A binder for this site on the plasmid stabilization protein from Pseudomonadota must cover a helical surface of mixed chemistry. Nonpolar side chains, which favor burial, lie among acidic and basic ones, which are costly to remove from water unless they find polar partners. The binder here is an antibody Fv. All structures and binding effects described below are computed predictions, not experimental measurements.

Target: MRLVQWSNDALDDLEKQIVHIAMDNATAARQVAKRIRETGDALKEFATGRPGRVSGTYEKSVNRLPYIIVYALNDGDTVLTILRVVHTARNWPEDDWPER

Starting design: VH: QVQLLESGGKLVKPGGSLRLSCAASGFNFLFYIMIWIRQAPGKGLEWISYIWSRTGASIYADSLMGRFTISRDNAKNSLYLQMNSLRTEDTAVYYCARRLPDLFSPYTDDTSKIHWGQGTLVTVSS VL: DIVMTQSPLSLPVTPGEPASISCRSSQSLVDSDGDNMLEWYLQKPGQSPQLLIYLASNRFSGVPDRFSGSGSGTDFTLKISRVEAEDAGVYYCMQSYELKYTFGGGTKVEIK

Modelled complex:
């Protein structure tokens, strides 16, 4: 198993997505947050994402939700860092990309 | 360990303004929703507002009618409540509180508990 | 907003006897996972409120086992199997189903 870390940018993204939902529906917001975190944490066993649009990154779709988790692996594949949580209909925040 | 220390409560005339502060320590402030709850003398508890940790998004009880503004300074581990157009019915002890957001499982002691400060008394009177 | 109604408003109790407090919500508090988003707090005289029960029936760490919560949907009950002197205070239910938390009006437990 590998260590999964959530970057501050990913945590900021997650809160932004969840607050957007929660203003209208707290129950839905809780479900979405749980699904996103579970999807990201599950990468500890199998990094099942596809090569990402940004070189050196991978993308994992959150099942049945319009979200993608963007992550990177260290050289030994022992640490997986979740870099961003993006909505599938939004532009990529390329100028806010965290350094590895 | 966890401390929430409210300050700024005092006697203010109707129509006046007052800013309450809450100094937080003993925990990672950036992970917590911060909350204001008040209790009028001899009355029950009333939630006023809370503010999300990273975005600063906030919500308010409808009874405030836009008179109060919650804010936070994550660099100073501080929570604020700006109260304007104060009325006699705003007389209360104001509690600062914290809660983990439902981004983690809500089924643990850590995710369900509100931790309360000691309160600061605001009196609105002629 | 979700209205929380507690009864009774006042409950005088003899030490060693049971106590029961009712809380009703204006809508179901059941989340999509089947959890009841209902908490019970005790405010002892001169103190800030303290958590007793979360998710309607789970005792918070350090709370004596004489306290128990039950109920589902819109009807909830806090029971104290044998009231002790230190149990005096005002008991509040609170819903966390919505972001806008609301409290019941409180039940004052007095030791006779």
């Amino acid at each position: 198993m590998r260590l999964v870390q959530w970057s501050n940018d990913a945590l900021d993204d997650l809160e932004k997505q969840i607050v957007h939902i929660a203003m209208d529906n707290a129950t839905a917001a809780r479900q979405v947050a749980k699904r996103i975190r579970e999807t990201g944490d599950a990468l500890k066993e199998f990094a099942t994402g596809r090569p990402g649009r940004v070189s050196g990154t991978y993308e994992k779709s959150v099942n049945r939700l319009p979200y993608i988790i963007v992550y990177a692996l260290n050289d030994g594949d022992t640490v997986l860092t979740i870099l961003r949580v993006v909505h599938t209909a939004r532009n990529w925040p390329e100028d806010d990309w965290p350094e590895r | 360990q966890v401390q929430l220390l409210e300050s700024g409560g005092k006697l203010v005339k109707p129509g006046g303004s007052l800013r309450l502060s809450c100094a937080a320590s003993g925990f990672n402030f950036l992970f917590y929703i911060m909350i204001w709850i008040r209790q009028a003398p001899g009355k029950g508890l009333e939630w006023i507002s809370y503010i999300w940790s990273r975005t600063g998004a906030s919500i308010y009880a409808d009874s405030l009618m836009g008179r109060f503004t919650i804010s936070r300074d994550n660099a100073k581990n501080s929570l604020y409540l700006q109260m304007n157009s104060l009325r006699t019915e705003d007389t209360a002890v104001y509690y600062c509180a914290r809660r983990l957001p439902d981004l983690f499982s809500p089924y643990t002691d850590d995710t369900s508990k509100i931790h309360w400060g000691q309160g600061t008394l605001v009196t609105v009177s002629s | 907003d979700i209205v929380m109604t507690q009864s009774p408003l006042s409950l005088p109790v003899t030490p060693g006897e049971p106590a029961s407090i009712s809380c009703r919500s204006s809508q179901s508090l059941v989340d999509s996972d089947g959890d009841n988003m209902l908490e019970w707090y005790l405010q002892k005289p001169g103190q800030s409120p303290q958590l007793l029960i979360y998710l309607a029936s789970n005792r918070f760490s350090g709370v004596p086992d004489r306290f128990s919560g039950s109920g589902s949907g819109t009807d909830f009950t806090l029971k104290i199997s044998r009231v002790e002197a230190e149990d005096a205070g005002v008991y509040y239910c609170m819903q966390s189903y919505e972001l806008k938390y609301t409290f019941g009006g409180g039940t004052k437990v007095e030791i006779k």

Numbering is sequential along each chain. Binder residues are marked heavy or light, and unmarked residues belong to the target. Initially, heavy CDR-H2 meets the stretch from Leu11 to Met23, CDR-H3 touches Leu14 and Ile18, and the light chain covers Ala22 to Lys34. Each candidate is made from, and compared with, the best design so far, called the working design.

## Candidate 1: Two hydroxyls in CDR-H2

Heavy Ser53Gly/Thr55Ile replaces two hydrogen-bond donors to Glu15, and light Leu99Phe enlarges a residue resting on Ala22 and Ala26. Against the starting design, these mutations sharply lower predicted affinity. Light Phe99 keeps its contacts, but both side-chain bonds to Glu15 disappear, probably leaving its carboxylate short of partners.

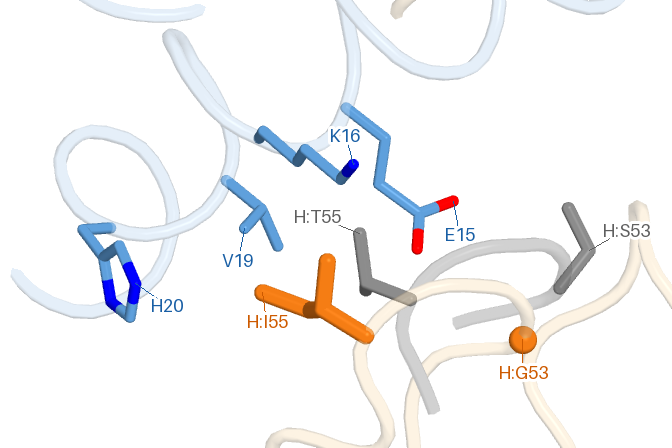
Heavy Thr55Ile and Ser53Gly near target Glu15, Lys16 and Val19, with old side chains gray, new ones orange and target residues blue. Each close-up shows one of several predicted models, with close polar atoms joined by dashes; the discussion ignores those that don't recur across predictions.

## Candidate 2: Two nonpolar contacts

Heavy Ala57Glu alters a contact with Val19, while light Leu99Ala shortens the side chain over Ala22 and Ala26. With these in place, the modelled binder falls far behind the working design. Heavy Glu57 sets a charge against nonpolar Val19, and light Ala99 scarcely reaches its partners; either could be costly.

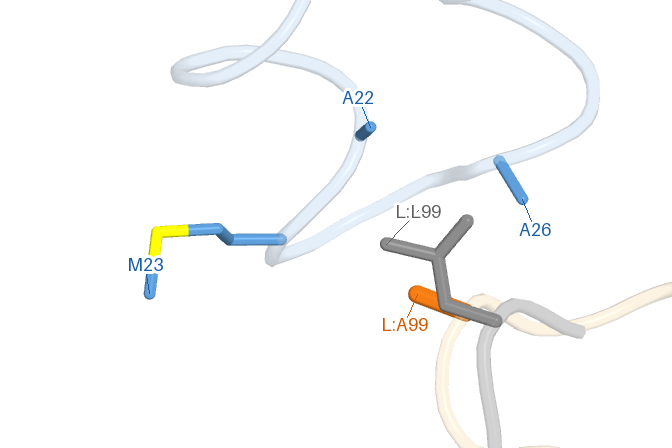
Light Leu99Ala beside target Ala22, Met23 and Ala26.

## Candidate 3: Heavy positions 54, 55 and 104

In heavy Arg54Tyr/Thr55Gly/Phe104Glu, the original arginine pairs with Asp12, the threonine bonds to Glu15, and the phenylalanine grazes Arg37. The predicted effect on binding is severely detrimental. No reliable placement emerges, so new contacts cannot be described, although removing two polar anchors together is a plausible cause.

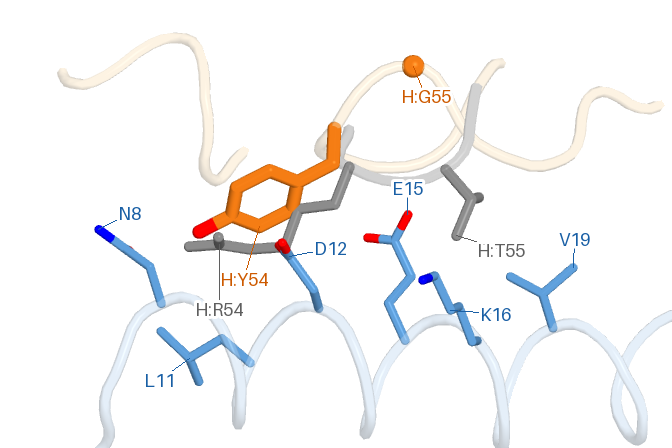
Heavy Arg54Tyr and Thr55Gly, laid onto the earlier design's pose, near target Asp12 and Glu15.

## Candidate 4: CDR-H1 and the base of CDR-H3

Heavy Phe31Met/Lys113Tyr changes two residues without steady target contacts. Grafting the pair onto the working design improves its predicted grip, and both are carried forward. Heavy Met31 now lies against Leu11, while heavy Tyr113 stays off the target. Heavy Pro106 also reaches Arg37, and heavy Tyr107 reaches Trp6 and Leu11. Broader nonpolar burial may explain the gain, but the mutations' shares cannot be separated.

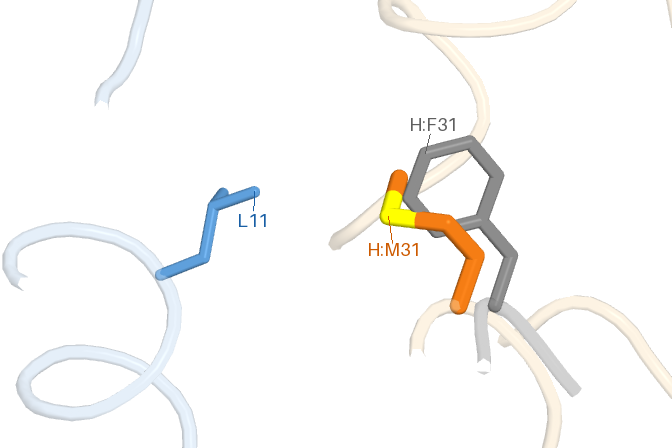
Heavy Phe31Met beside target Leu11.

## Candidate 5: Three loops

Heavy Gly56Leu/Ser105Ala alters a residue grazing Glu15 and one without steady contact; light Leu99Asn replaces a leucine against Ala22, Met23 and Ala26. Predicted affinity stays near the working design's baseline. Light Asn99 hydrogen-bonds to the backbone of Ala22, perhaps compensating for the lost packing. Neither new heavy-chain residue engages the target appreciably.

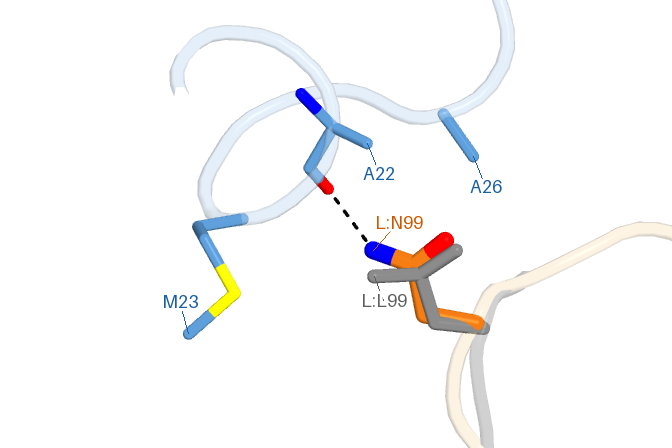
Light Leu99Asn near target Ala22, Met23 and Ala26.

## Candidate 6: CDR-H3 with CDR-L3

Heavy Leu100Ile/Ser105Ala changes two noncontacting residues, and light Leu99Asn again replaces the leucine over Ala22, Met23 and Ala26. The modelled binder appears to match the working design. The bond to the Ala22 backbone recurs, suggesting that this spot accepts a polar amide about as readily as a hydrocarbon.

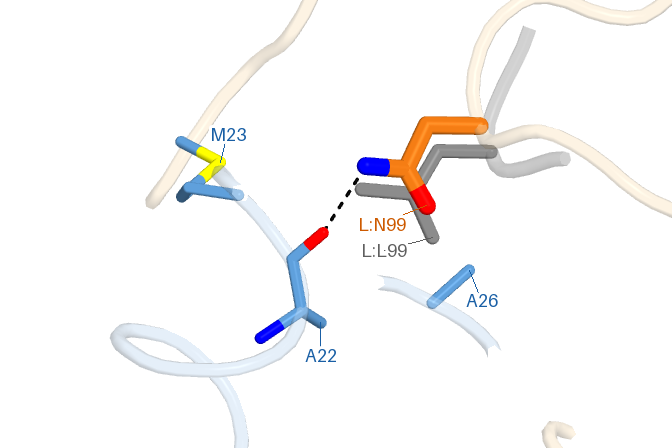
Light Leu99Asn with target Ala22, Met23 and Ala26.

## Candidate 7: Heavy positions 53, 54 and 107

Heavy Ser53Asn/Arg54Val/Tyr107Ser replaces a serine bonded to Glu15, an arginine bonded to Asn8 and Asp12, and a tyrosine against Trp6 and Leu11. The computed effect is strongly unfavorable, and the binder finds no dependable pose. The shorter valine and serine probably cannot reach the old partners, but no single loss can be blamed.

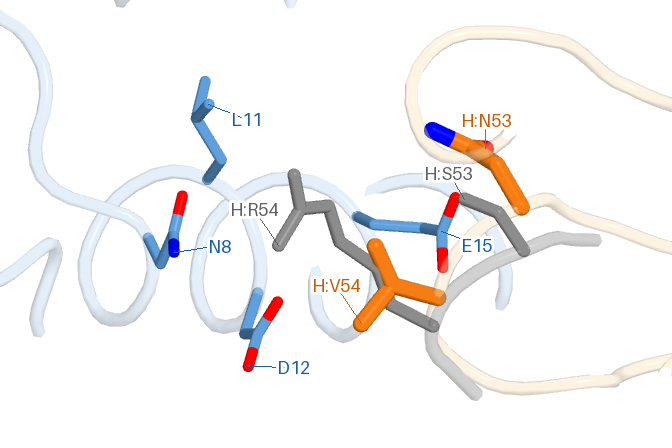
Heavy Arg54Val and Ser53Asn with target Asn8, Leu11, Asp12 and Glu15.

## Candidate 8: CDR-L2 and two other loops

Heavy Ser105Ala accompanies light Phe60Ala/Leu99Asn; only the leucine has steady contacts, with Ala22, Met23 and Ala26. Grafting these mutations leaves the predicted grip essentially unchanged. Light Asn99 again bonds to the Ala22 backbone. Heavy Asp102 trades its bond to Arg37 for a salt bridge with Arg30, and heavy Tyr107 loses packing on Trp6 and Leu11, so gains and losses may cancel.

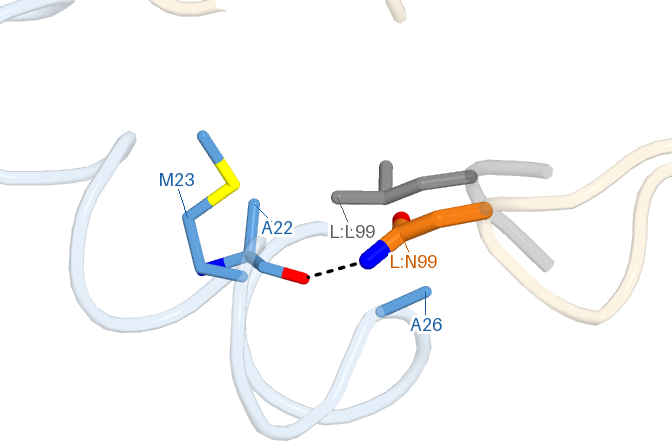
Light Leu99Asn alongside target Ala22, Met23 and Ala26.

## Candidate 9: Three conservative exchanges

Heavy Thr55Val/Asp102Glu/Phe104Tyr alters residues that respectively bond to Glu15, bond through the backbone to Arg37, and touch Leu11. Relative to the working design, predicted affinity drops steeply. This occurs although heavy Glu102 pairs with Arg30 and Lys34, and heavy Tyr104 bonds to Glu15. Valine mimics threonine's shape but lacks its hydroxyl, making the lost bond from heavy position 55 a reasonable suspect.

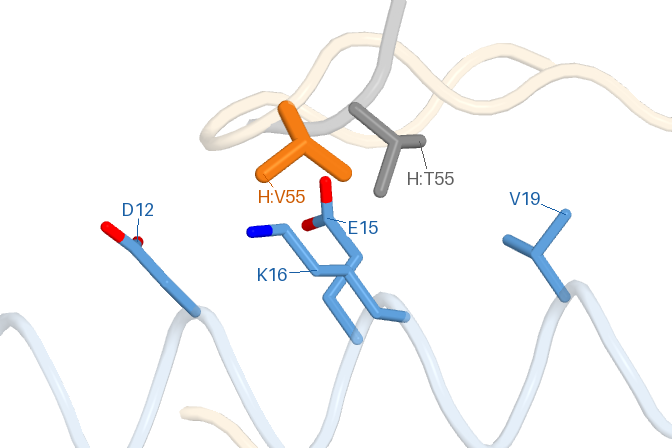
Heavy Thr55Val near target Asp12, Glu15 and Lys16.

## Candidate 10: The CDR-H2 turn and heavy Tyr107

Heavy Thr55Asn/Gly56Glu/Tyr107Met changes the threonine bonded to Glu15, the glycine grazing it, and the tyrosine against Trp6 and Leu11. The binder is expected to underperform the working design badly. Heavy Asn55 bonds to Glu15 only through the backbone, and neither other replacement holds a steady contact. An added carboxylate near Glu15 may compound these losses.

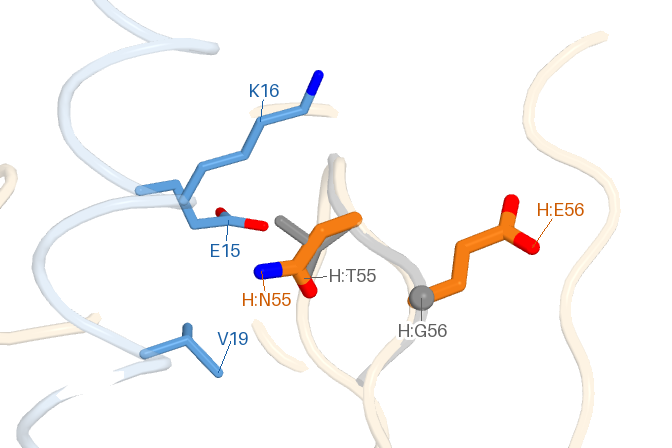
Heavy Thr55Asn and Gly56Glu near target Glu15, Lys16 and Val19.

## Candidate 11: Two aromatic residues

Heavy Trp52Phe/Tyr107Glu replaces one ring lying on Glu15 and Val19 and another on Trp6 and Leu11. The effect on modelled binding is markedly detrimental. Heavy Phe52 keeps both partners, whereas heavy Glu107 loses contact. A carboxylate seems ill suited to that nonpolar patch, though the smaller ring at heavy position 52 may also contribute.

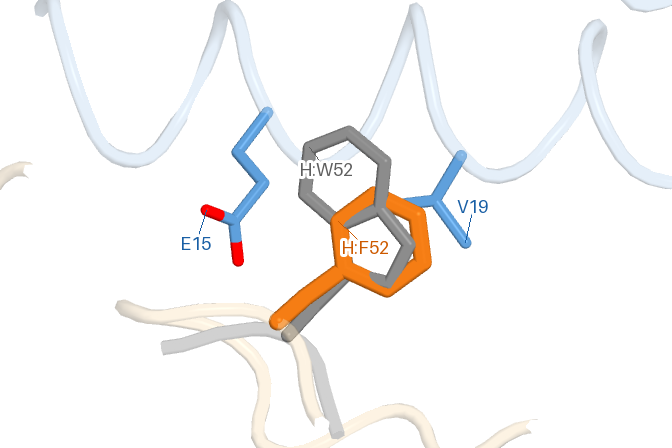
Heavy Trp52Phe against target Glu15 and Val19.

## Candidate 12: Two amides in CDR-H2

Heavy Thr55Asn/Ser58Gln replaces the threonine touching Glu15 and Lys16 and a serine skimming Met23. Grafting the pair greatly loosens the predicted grip. Heavy Gln58 remains peripheral, while heavy Asn55 again lacks the side-chain bond to Glu15, and light-chain contacts with Ala26 and Gln31 lapse. Polarity alone seems insufficient at heavy position 55; the hydroxyl's placement probably matters.

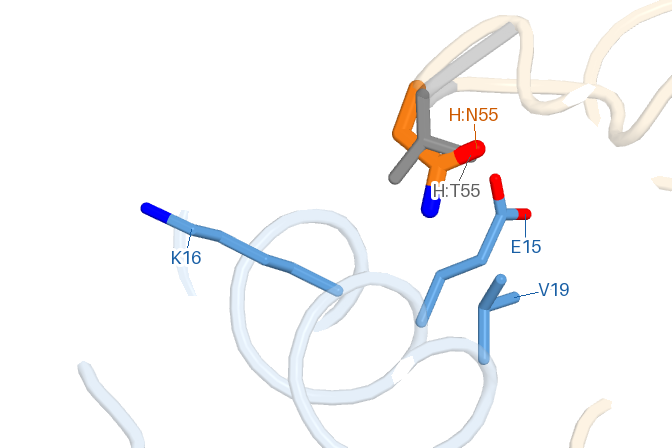
Heavy Thr55Asn beside target Glu15, Lys16 and Val19.

## Candidate 13: Both CDR3 loops

Heavy Pro101Ser changes a noncontacting residue, while light Glu98Gly/Leu99Asn replaces a glutamate grazing Ala26 and the leucine over Ala22, Met23 and Ala26. These mutations raise predicted affinity above baseline, and all three enter the working design. Light Asn99 now bonds to the backbones of both Ala22 and Met23, and heavy Trp52 reaches Ala22. Since earlier candidates with this asparagine are neutral, the serine or glycine may let the loops settle more favorably.

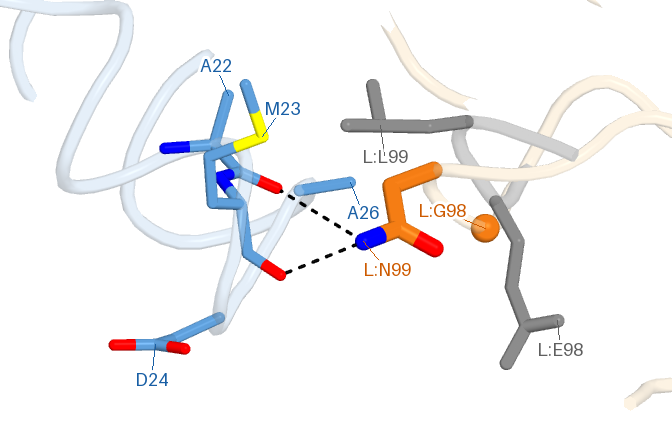
Light Leu99Asn and Glu98Gly near target Ala22, Met23 and Ala26.

## Candidate 14: Two charges and a ring

Heavy Ser53Lys/Pro106Asp/Tyr107Phe alters the serine bonded to Glu15, the proline against Arg37, and the tyrosine that bonds to Trp6 and touches Arg37 and Asp41. The modelled binder trails the working design by a wide margin. Heavy Lys53 forms a salt bridge with Glu15, heavy Asp106 still touches Arg37, and heavy Phe107 packs broadly without bonding to Trp6. These contacts do not readily explain so large a decline.

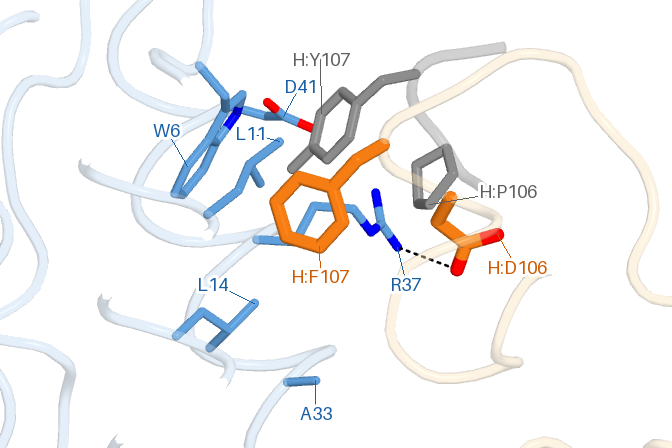
Heavy Tyr107Phe and Pro106Asp near target Trp6, Leu11, Leu14 and Arg37.

## Candidate 15: The middle of CDR-H3

Heavy Leu103Phe/Ser105Ala comes with light Phe60Ala. Only the leucine has steady contacts, packing against Glu15 and Ile18 and bonding through its backbone to Arg37. The predicted effect is favorable, and all three mutations are retained. Heavy Phe103 keeps those contacts and adds Val19, Ala22 and Ala33, while heavy Phe104 gains Leu14 and Glu15. The larger ring probably fills the space between the helices better. Both alanine mutations appear in neutral candidate 8, which supports this reading without isolating the phenylalanine.

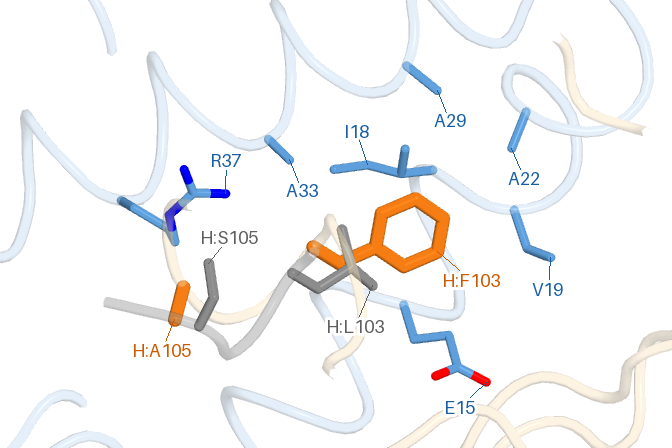
Heavy Leu103Phe and Ser105Ala with target Ile18, Val19, Ala22, Ala33 and Arg37.

## Candidate 16: Around Asn8 and Arg30

Heavy Leu30Tyr/Arg54Ile replaces a leucine grazing Asn8 and the arginine bonded to Asn8 and Asp12; light Ser96Met changes a residue skimming Arg30. Grafting these mutations weakens the predicted grip considerably. Heavy Tyr30 bonds to Asp12 and light Met96 makes a backbone bond to Arg30, but heavy Ile54 cannot form the salt bridge. A neutral donor may be a poor replacement for that charged partner.

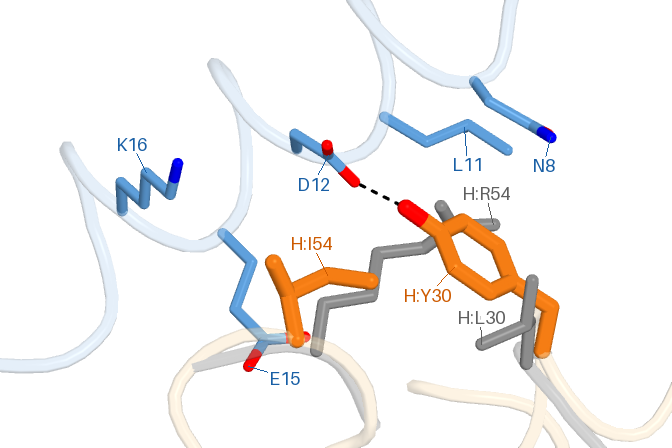
Heavy Arg54Ile and Leu30Tyr near target Asn8, Leu11 and Asp12.

## Candidate 17: Polar substitutions in both chains

Heavy Arg54Lys/Phe104Gln alters the partner of Asn8 and Asp12 and the ring on Leu11, Leu14 and Glu15; light Met37Asp replaces a residue against Arg30. Predicted affinity falls far below baseline. Heavy Lys54 keeps the salt bridge but loses Asn8, and light Asp37 pairs with Arg30. Heavy Gln104 makes little contact, and heavy Phe103 loses Val19 and Ala22. Charge pairing apparently cannot offset the lost packing and hydrogen bonds.

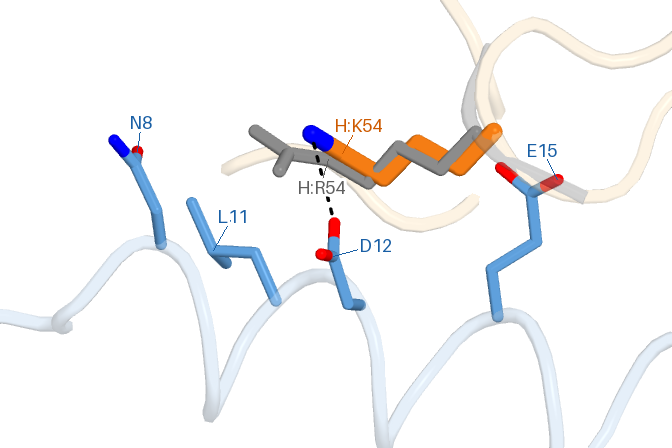
Heavy Arg54Lys near target Asn8, Leu11, Asp12 and Glu15.

## The resulting design and the site's preferences

Candidate 15 is the best design overall, with a confidently modelled interface and far stronger predicted binding than the start. It carries heavy Phe31Met/Pro101Ser/Leu103Phe/Ser105Ala/Lys113Tyr and light Phe60Ala/Glu98Gly/Leu99Asn.

Final design: VH: QVQLLESGGKLVKPGGSLRLSCAASGFNFLMYIMIWIRQAPGKGLEWISYIWSRTGASIYADSLMGRFTISRDNAKNSLYLQMNSLRTEDTAVYYCARRLSDFFAPYTDDTSYIHWGQGTLVTVSS VL: DIVMTQSPLSLPVTPGEPASISCRSSQSLVDSDGDNMLEWYLQKPGQSPQLLIYLASNRASGVPDRFSGSGSGTDFTLKISRVEAEDAGVYYCMQSYGNKYTFGGGTKVEIK

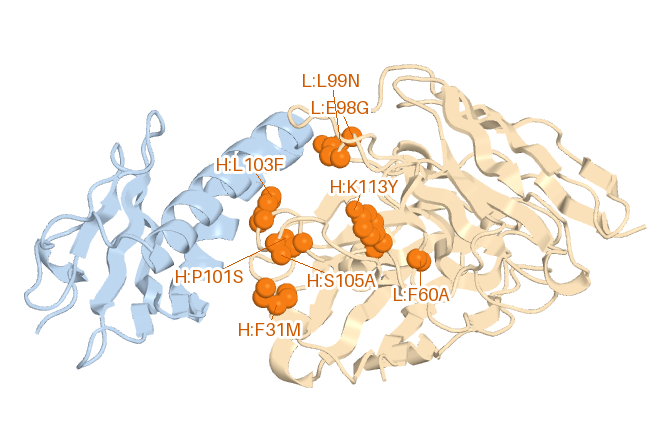
The final complex, with the target pale blue, the binder pale orange and side chains that differ from the start as orange spheres.

The predictions favor precisely placed polar groups around a nonpolar center. At the acidic end, they favor heavy Arg54 for Asp12 and Asn8, and small hydroxyl residues, heavy Ser53 and Thr55, beside Glu15. The center suits aromatic side chains: heavy Trp52 over Val19 and Met23, heavy Phe103 across Ile18, Ala22 and Ala33, and heavy Phe104 against Leu11 and Leu14. The backbone at Ala22 and Met23 accepts the amide of light Asn99, while Arg30 and Lys34 pair with heavy Asp102 and light Asp33.

Every candidate that replaces heavy Ser53, Arg54, Thr55, Phe104 or Tyr107 has much weaker predicted binding, although each includes other mutations and heavy Tyr107 is not among the final steady contacts. The predictions therefore favor leaving these positions intact, keeping new charges off nonpolar patches, and not trading close packing or established hydrogen bonds for extra salt bridges.